# Varying a minibinder against a phage head-tail joining protein

One helical arginine stood out on the target, the phage head-tail joining protein from Arsenophonus: the starting minibinder surrounded it with acidic side chains. Nothing here was measured; the structures were computed, and every binding outcome was inferred from them.

Target sequence: MRLPNMARTIRRFSQPLTFITEVITTKDFKPDFAVTRKSIEGVISSLPDEAINKDSLDWSLEYFTVHVQPKYADLLGVYLEYKGKIFKSINRKDYSDYGYVRYVFEEVKDSEMVGRLTQ

Starting binder, 85 residues: QSKKELAREIADNMIEKAIKKVKKEAEDEEDLKELKALKIVREKREELVAKLAKIAKKKNLSRDEIILAAQYLFLQMLEEAYANQ

This is the structural model for those sequences.
Amino acid sequence: MRLPNMARTIRRFSQPLTFITEVITTKDFKPDFAVTRKSIEGVISSLPDEAINKDSLDWSLEYFTVHVQPKYADLLGVYLEYKGKIFKSINRKDYSDYGYVRYVFEEVKDSEMVGRLTQ
Amino acid sequence: QSKKELAREIADNMIEKAIKKVKKEAEDEEDLKELKALKIVREKREELVAKLAKIAKKKNLSRDEIILAAQYLFLQMLEEAYANQ
């Protein structure tokens, strides 16, 4: 059976999304943080209640799924800035055989971390 | 405007915009397969509307939240339509 290839569809309906990578470095024997922002095309959508319940996620937080092209398979643990809030990817499903990779992003409520990532 | 009416508006707009966009940009057989799958989703629009309205009522979703839920369901239905070709 031939698997459907959704890559063209994902590209066609993608929008630019802002991703943030934080790298912890050492400066003068003290932790320091470098923040890199980049725009990657993806399709953002809500996470259904069934997935929140099945994976025992936190109902007090917002969740999104993001579908990206397979070449962006390295976004686990990366942050997303969306509508003034920060989310962190907590799950990756590699569906490259179907033409995409899917991430789940979880809301970050730690105000100190949010402030650091949005400066 | 009720959550069902809003869900219908959002679902209809999403489906028709997608079909219009593919028709405008279609160049090859893979684009035609996408268009065919989109037409299957359009035939099942009442299923999309019903699922979306249920979610929107249960969670008292805003318009923007309904759009994101619709995007999820739309992609799910479209993937299924592709698989049936």
């Amino acid at each position: 059976m031939r698997l459907p290839n959704m890559a063209r569809t994902i590209r066609r309906f993608s929008q630019p999304l802002t991703f943030i990578t934080e790298v912890i470095t050492t400066k003068d024997f003290k932790p320091d943080f470098a923040v890199t922002r980049k725009s990657i095309e993806g399709v953002i959508s809500s996470l259904p209640d069934e997935a929140i319940n099945k994976d025992s996620l936190d109902w007090s937080l917002e969740y999104f799924t993001v579908h990206v092209q397979p070449k962006y398979a390295d976004l686990l643990g990366v942050y997303l800035e969306y509508k003034g809030k920060i989310f962190k990817s907590i799950n990756r499903k590699d569906y490259s055989d179907y033409g995409y990779v899917r991430y789940v992003f979880e809301e970050v409520k730690d105000s100190e971390m949010v402030g650091r990532l949005t400066q | 405007q009720s959550k069902k009416e809003l869900a219908r508006e959002i679902a209809d707009n999403m489906i028709e915009k997608a079909i219009k966009k593919v028709k405008k940009e279609a160049e090859d057989e893979e684009d035609l397969k996408e268009l065919k799958a989109l037409k299957i989703v359009r035939e099942k629009r009442e299923e999309l509307v019903a699922k979306l309205a249920k979610i929107a009522k249960k969670k008292n979703l805003s318009r923007d939240e309904i759009i994101l839920a619709a995007q999820y369901l739309f992609l799910q239905m479209l993937e299924e339509a592709y698989a049936n070709q």

That arginine, Arg12, and the target's nearby Arg8 faced the binder's first two helices and their connecting loop. The binder's third helix lay along the target strand from Val43 to Ser45 and the loop beyond it. The starting binder served as the first working design.

## 1. Position 59

The first design had leucine in place of Lys59, a second-helix residue that formed a salt bridge with target Asp49. It was predicted to bind more weakly and was dropped. Leucine found no lasting partner, so the lost charge pair was the likely cost.

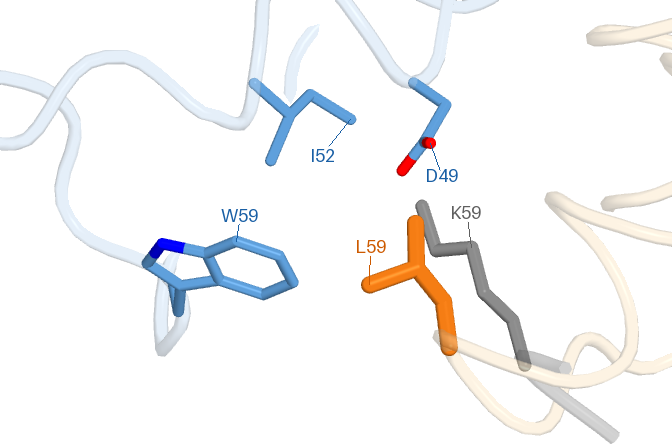
Leucine (orange) in place of Lys59 (gray), with target Asp49, Ile52 and Trp59 (blue). In every panel, a dashed line is a polar contact in that particular model; the text goes by what most predictions agree on, which may be fewer bonds.

## 2. Position 68

Asparagine went in place of Leu68, which nestled against target Ile44, Ser45, Ser46 and Phe64 and shared a backbone hydrogen bond with Ser46. The mutation was predicted to impair binding severely. No reliable pose emerged, suggesting that a small polar amide could not replace leucine's hydrophobic packing.

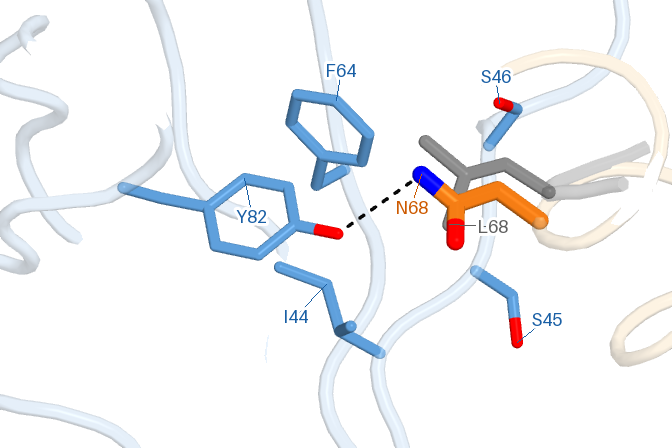
Asparagine in place of Leu68, with target Ile44, Ser45, Ser46 and Phe64.

## 3. Positions 59 and 72

This design carried histidine in place of Lys59, the partner of target Asp49, and leucine in place of Tyr72, which rested on target Pro48. Together they were predicted to be strongly deleterious. The binder could not be placed with confidence, and neither mutation could be singled out.

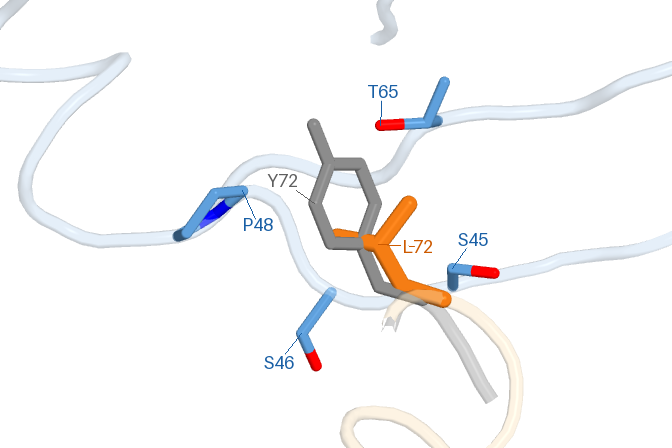
Leucine in place of Tyr72, near target Ser46 and Pro48.

## 4. Positions 28, 34 and 72

Arginine went in place of Asp28, aspartate in place of Glu34 and tryptophan in place of Tyr72. On the target, Asp28 had paired with Arg8, Glu34 had held Thr9 and Arg12, and Tyr72 had touched Pro48. The design was predicted to bind far more weakly. Its pose was uncertain, though repulsion from target Arg8 may have contributed.

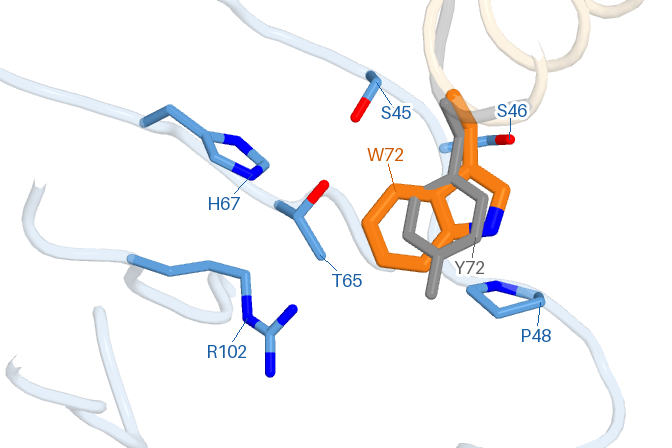
Tryptophan in place of Tyr72, overlaid on the earlier pose, with target Pro48, Thr65 and His67.

## 5. Positions 18 and 34

Next came isoleucine in place of Ala18, which touched target Phe13, and asparagine in place of Glu34, the partner of target Thr9 and Arg12. The pair was predicted to impair binding greatly. Without a dependable pose, both crowding and lost charge remained possible causes.

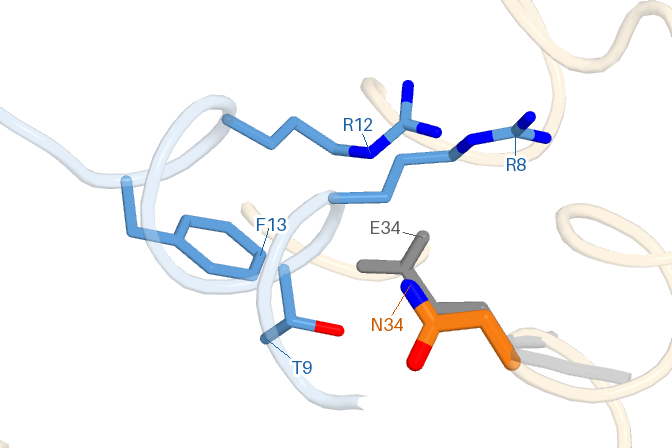
Asparagine in place of Glu34, overlaid on the earlier pose, with target Thr9 and Arg12.

## 6. Position 25

The first helix received arginine in place of Glu25, another salt-bridge partner of target Arg12. This reversal was predicted to be deleterious. The complex was poorly defined, but turning attraction into repulsion was a plausible cause.

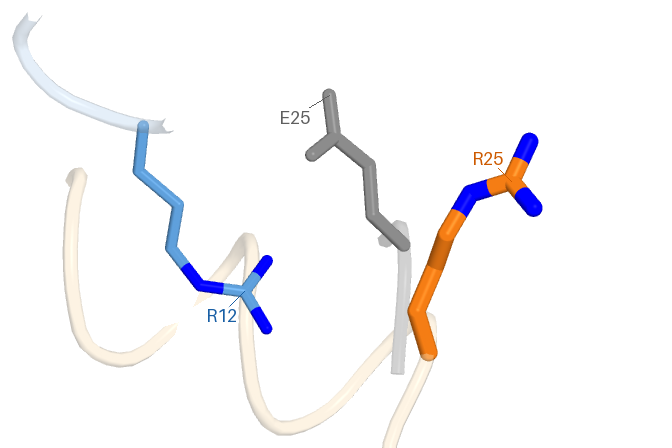
Arginine in place of Glu25, beside target Arg12.

## 7. Position 75

Tryptophan went in place of Leu75, which leaned on target Val43. The design was predicted to bind more weakly, leaving the starting binder as the working design. The large ring reached target Met6, Thr9, Ile10 and His67 as well as Val43, so broader contact apparently did not mean a better fit.

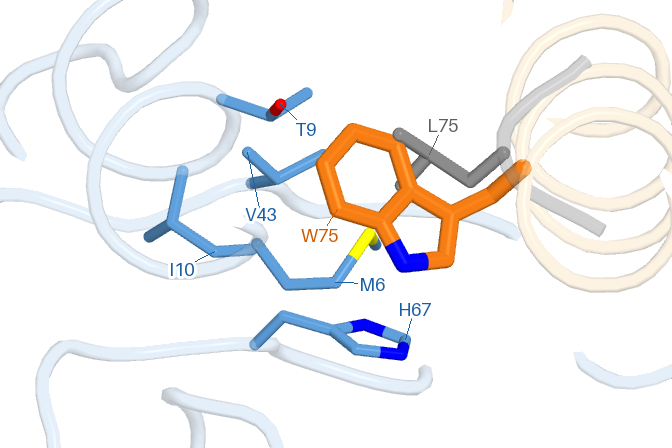
Tryptophan in place of Leu75, among target Met6, Thr9, Ile10, Val43 and His67.

## 8. Positions 45, 55 and 72

This design combined glutamate in place of Arg45, lysine in place of Ile55 and aspartate in place of Tyr72. Of the old residues, only Tyr72 had steadily touched the target, at Pro48. The set was predicted to improve binding and became the working design.

Lys55 took over from Lys59 in pairing with target Asp49 and hydrogen-bonded to the backbone of target Leu47. Asp72 still touched Pro48, while Glu45 had no steady partner. The new lysine may have anchored the loop better, but its effect was not isolated.

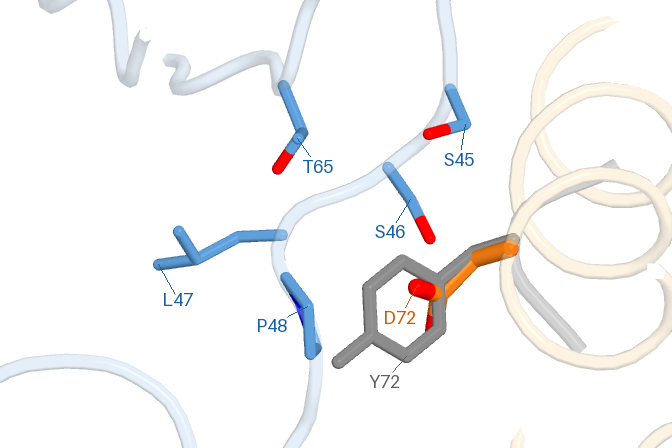
Aspartate in place of Tyr72, with target Ser46, Leu47 and Pro48.

## 9. Positions 21, 64 and 75

Leucine went in place of Lys21, lysine in place of Asp64 and valine in place of Leu75. In the working design, Lys21 touched target Arg12 and Phe13, Asp64 paired with target Lys83, and Leu75 met target Ile10 and His67. The combination was predicted to be highly deleterious. No trustworthy pose remained, and repulsion from Lys83 was only one candidate explanation.

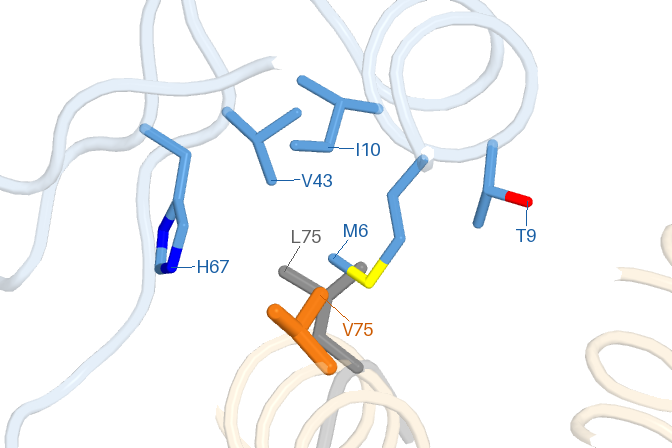
Valine in place of Leu75, with target Ile10, Val43 and His67.

## 10. Positions 13, 55 and 69

The mutations were lysine in place of Asn13, isoleucine in place of Lys55 and tyrosine in place of Ala69. Asn13 had no steady partner, Lys55 held target Leu47 and Asp49, and Ala69 grazed target Ser46. This design was predicted to bind more weakly. Tyr69 settled against Ser46, but Lys13 and Ile55 made no lasting contact; losing the lysine's hold on the loop may have outweighed the added packing.

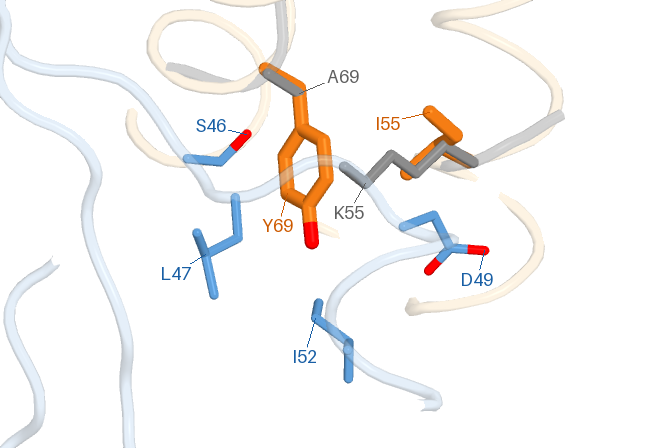
Isoleucine in place of Lys55 and tyrosine in place of Ala69, with target Ser46, Leu47 and Asp49.

## 11. Position 82

Leucine went in place of the binder's Tyr82, which lay against target Pro4 and Met6 and hydrogen-bonded to target Thr9. This single mutation was predicted to improve binding greatly and was carried forward. Leucine kept the nonpolar contacts without the hydrogen bond, suggesting that this patch suited a smaller aliphatic side chain.

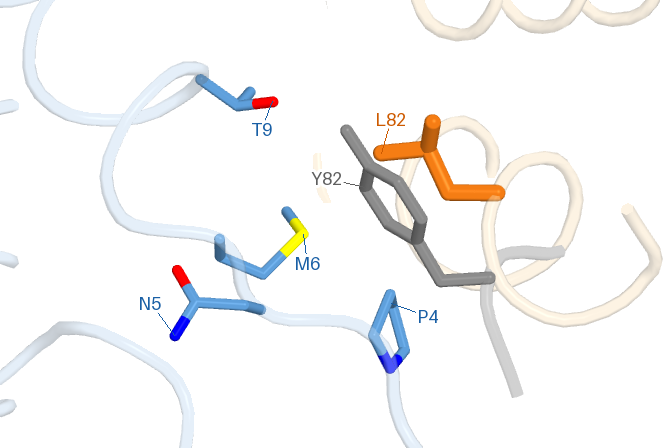
Leucine in place of binder Tyr82, with target Pro4, Met6 and Thr9.

## 12. Positions 55 and 59

Arginine went in place of both Lys55, which paired with target Asp49, and Lys59, by then without a steady partner. Predicted to bind more tightly, this became the working design. Arg55 kept the salt bridge and hydrogen-bonded to target Ser46, while Arg59 reached target Ile52. Arginine's length and broad guanidinium group probably helped at one or both positions.

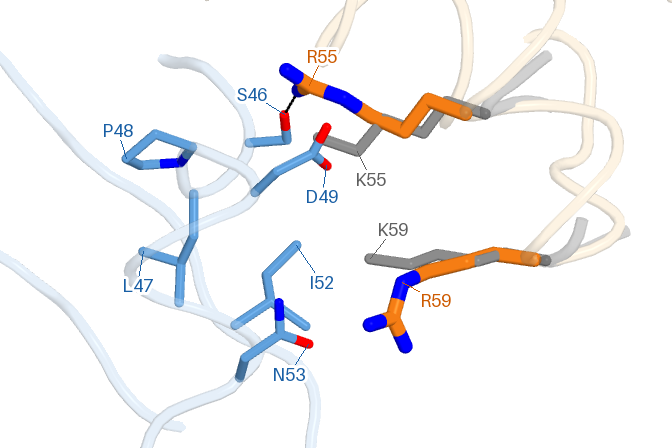
Arginine in place of Lys55 and Lys59, with target Ser46, Asp49 and Ile52.

## 13. Positions 75 and 78

The third helix took tryptophan in place of Leu75 and threonine in place of Leu78, which had touched target Val43 and Thr9 respectively. The pair was predicted to impair binding sharply. Trp75 spread across target Met6, Ile10, His67 and Tyr100, while Thr78 only brushed Thr9. Binder Glu34 and Phe74 also lost packing against target Thr9 and Phe13, perhaps because the bulky ring shifted the helices.

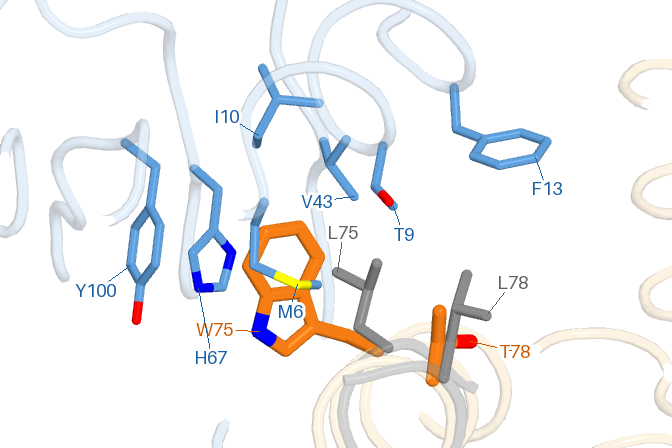
Tryptophan in place of Leu75 and threonine in place of Leu78, with target Met6, Thr9, Ile10 and Val43.

## 14. Positions 55, 59 and 72

Three starting residues returned: isoleucine in place of Arg55, lysine in place of Arg59 and tyrosine in place of Asp72. On the target, Arg55 had held Ser46 and Asp49, Arg59 had touched Ile52, and Asp72 had met Pro48. The reversion was predicted to be strongly deleterious. Lys59 regained Asp49 and Tyr72 touched Pro48, but Ile55 had no lasting partner, hinting that the loop was better held from position 55.

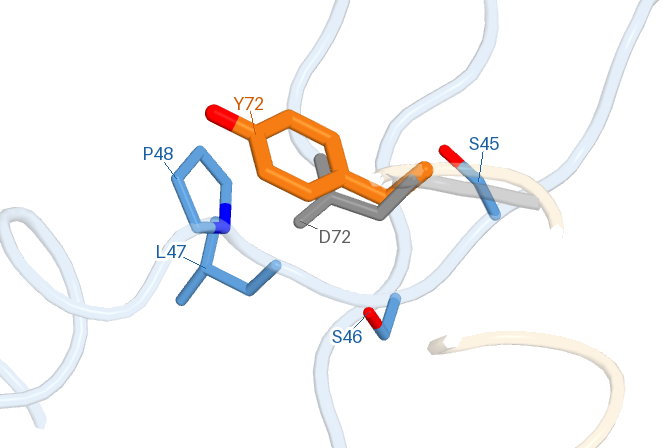
Tyrosine in place of Asp72, with target Ser46, Leu47 and Pro48.

## 15. Position 68

Glutamine went in place of Leu68, still seated against target Ile44, Ser45, Ser46 and Phe64. The design was predicted to bind much more weakly. Glutamine retained Ser46 and Phe64 and hydrogen-bonded to the target's Tyr82, but lost Ile44 and Ser45. As with asparagine, an amide seemed a poor substitute for nonpolar packing.

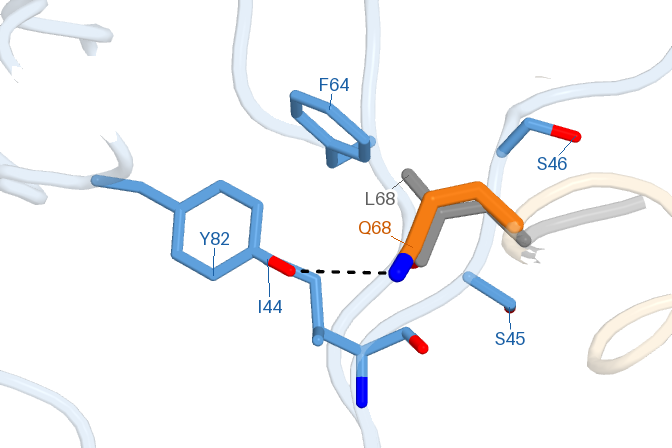
Glutamine in place of Leu68, with target Ile44, Ser46, Phe64 and Tyr82.

## 16. Position 69

This design had leucine in place of Ala69, which only skimmed target Ser46. The mutation was predicted to impair binding. Leucine gained no real contact, while Arg55 lost its hydrogen bond to Ser46 and Arg59 left target Ile52, possibly displaced by the added bulk.

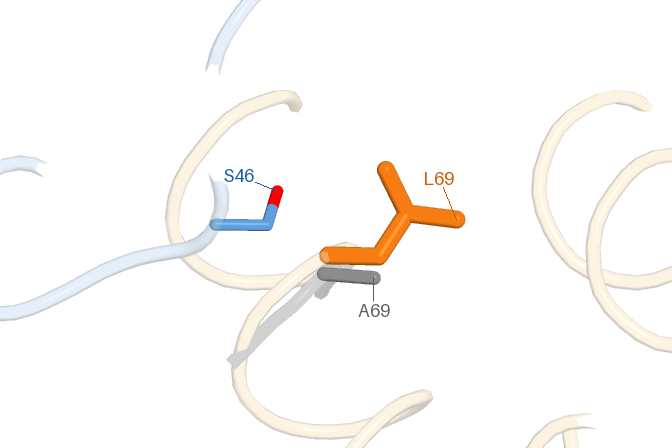
Leucine in place of Ala69, beside target Ser46.

## What the predictions favored

Design 12 was the best overall and was predicted to bind far more tightly than the start, with a confidently modelled interface. It carried Glu45, Arg55, Arg59, Asp72 and Leu82.

Final sequence: QSKKELAREIADNMIEKAIKKVKKEAEDEEDLKELKALKIVREKEEELVAKLAKRAKKRNLSRDEIILAAQDLFLQMLEEALANQ

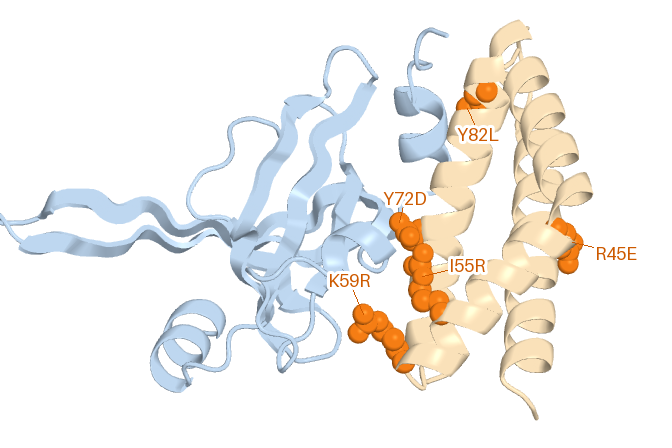
The final complex, with the target pale blue, the binder pale orange and side chains that differ from the start as orange spheres.

The predictions favored keeping acidic binder residues at 25, 28, 31 and 34 around target Arg8 and Arg12, although only position 25 was varied alone. Along the target stretch from Ser46 to Ile52, they favored arginines at binder positions 55 and 59, accompanied by Asp72, whose own contribution was never isolated.

On the binder's third helix, they favored leucine at 68 against target Ile44 and Phe64, at 75 against target Val43, and at 82 against target Pro4 and Met6. They argued against polar amides at binder position 68, tryptophan at 75, added bulk at 69 and a positive charge at 25, facing the target's Arg12.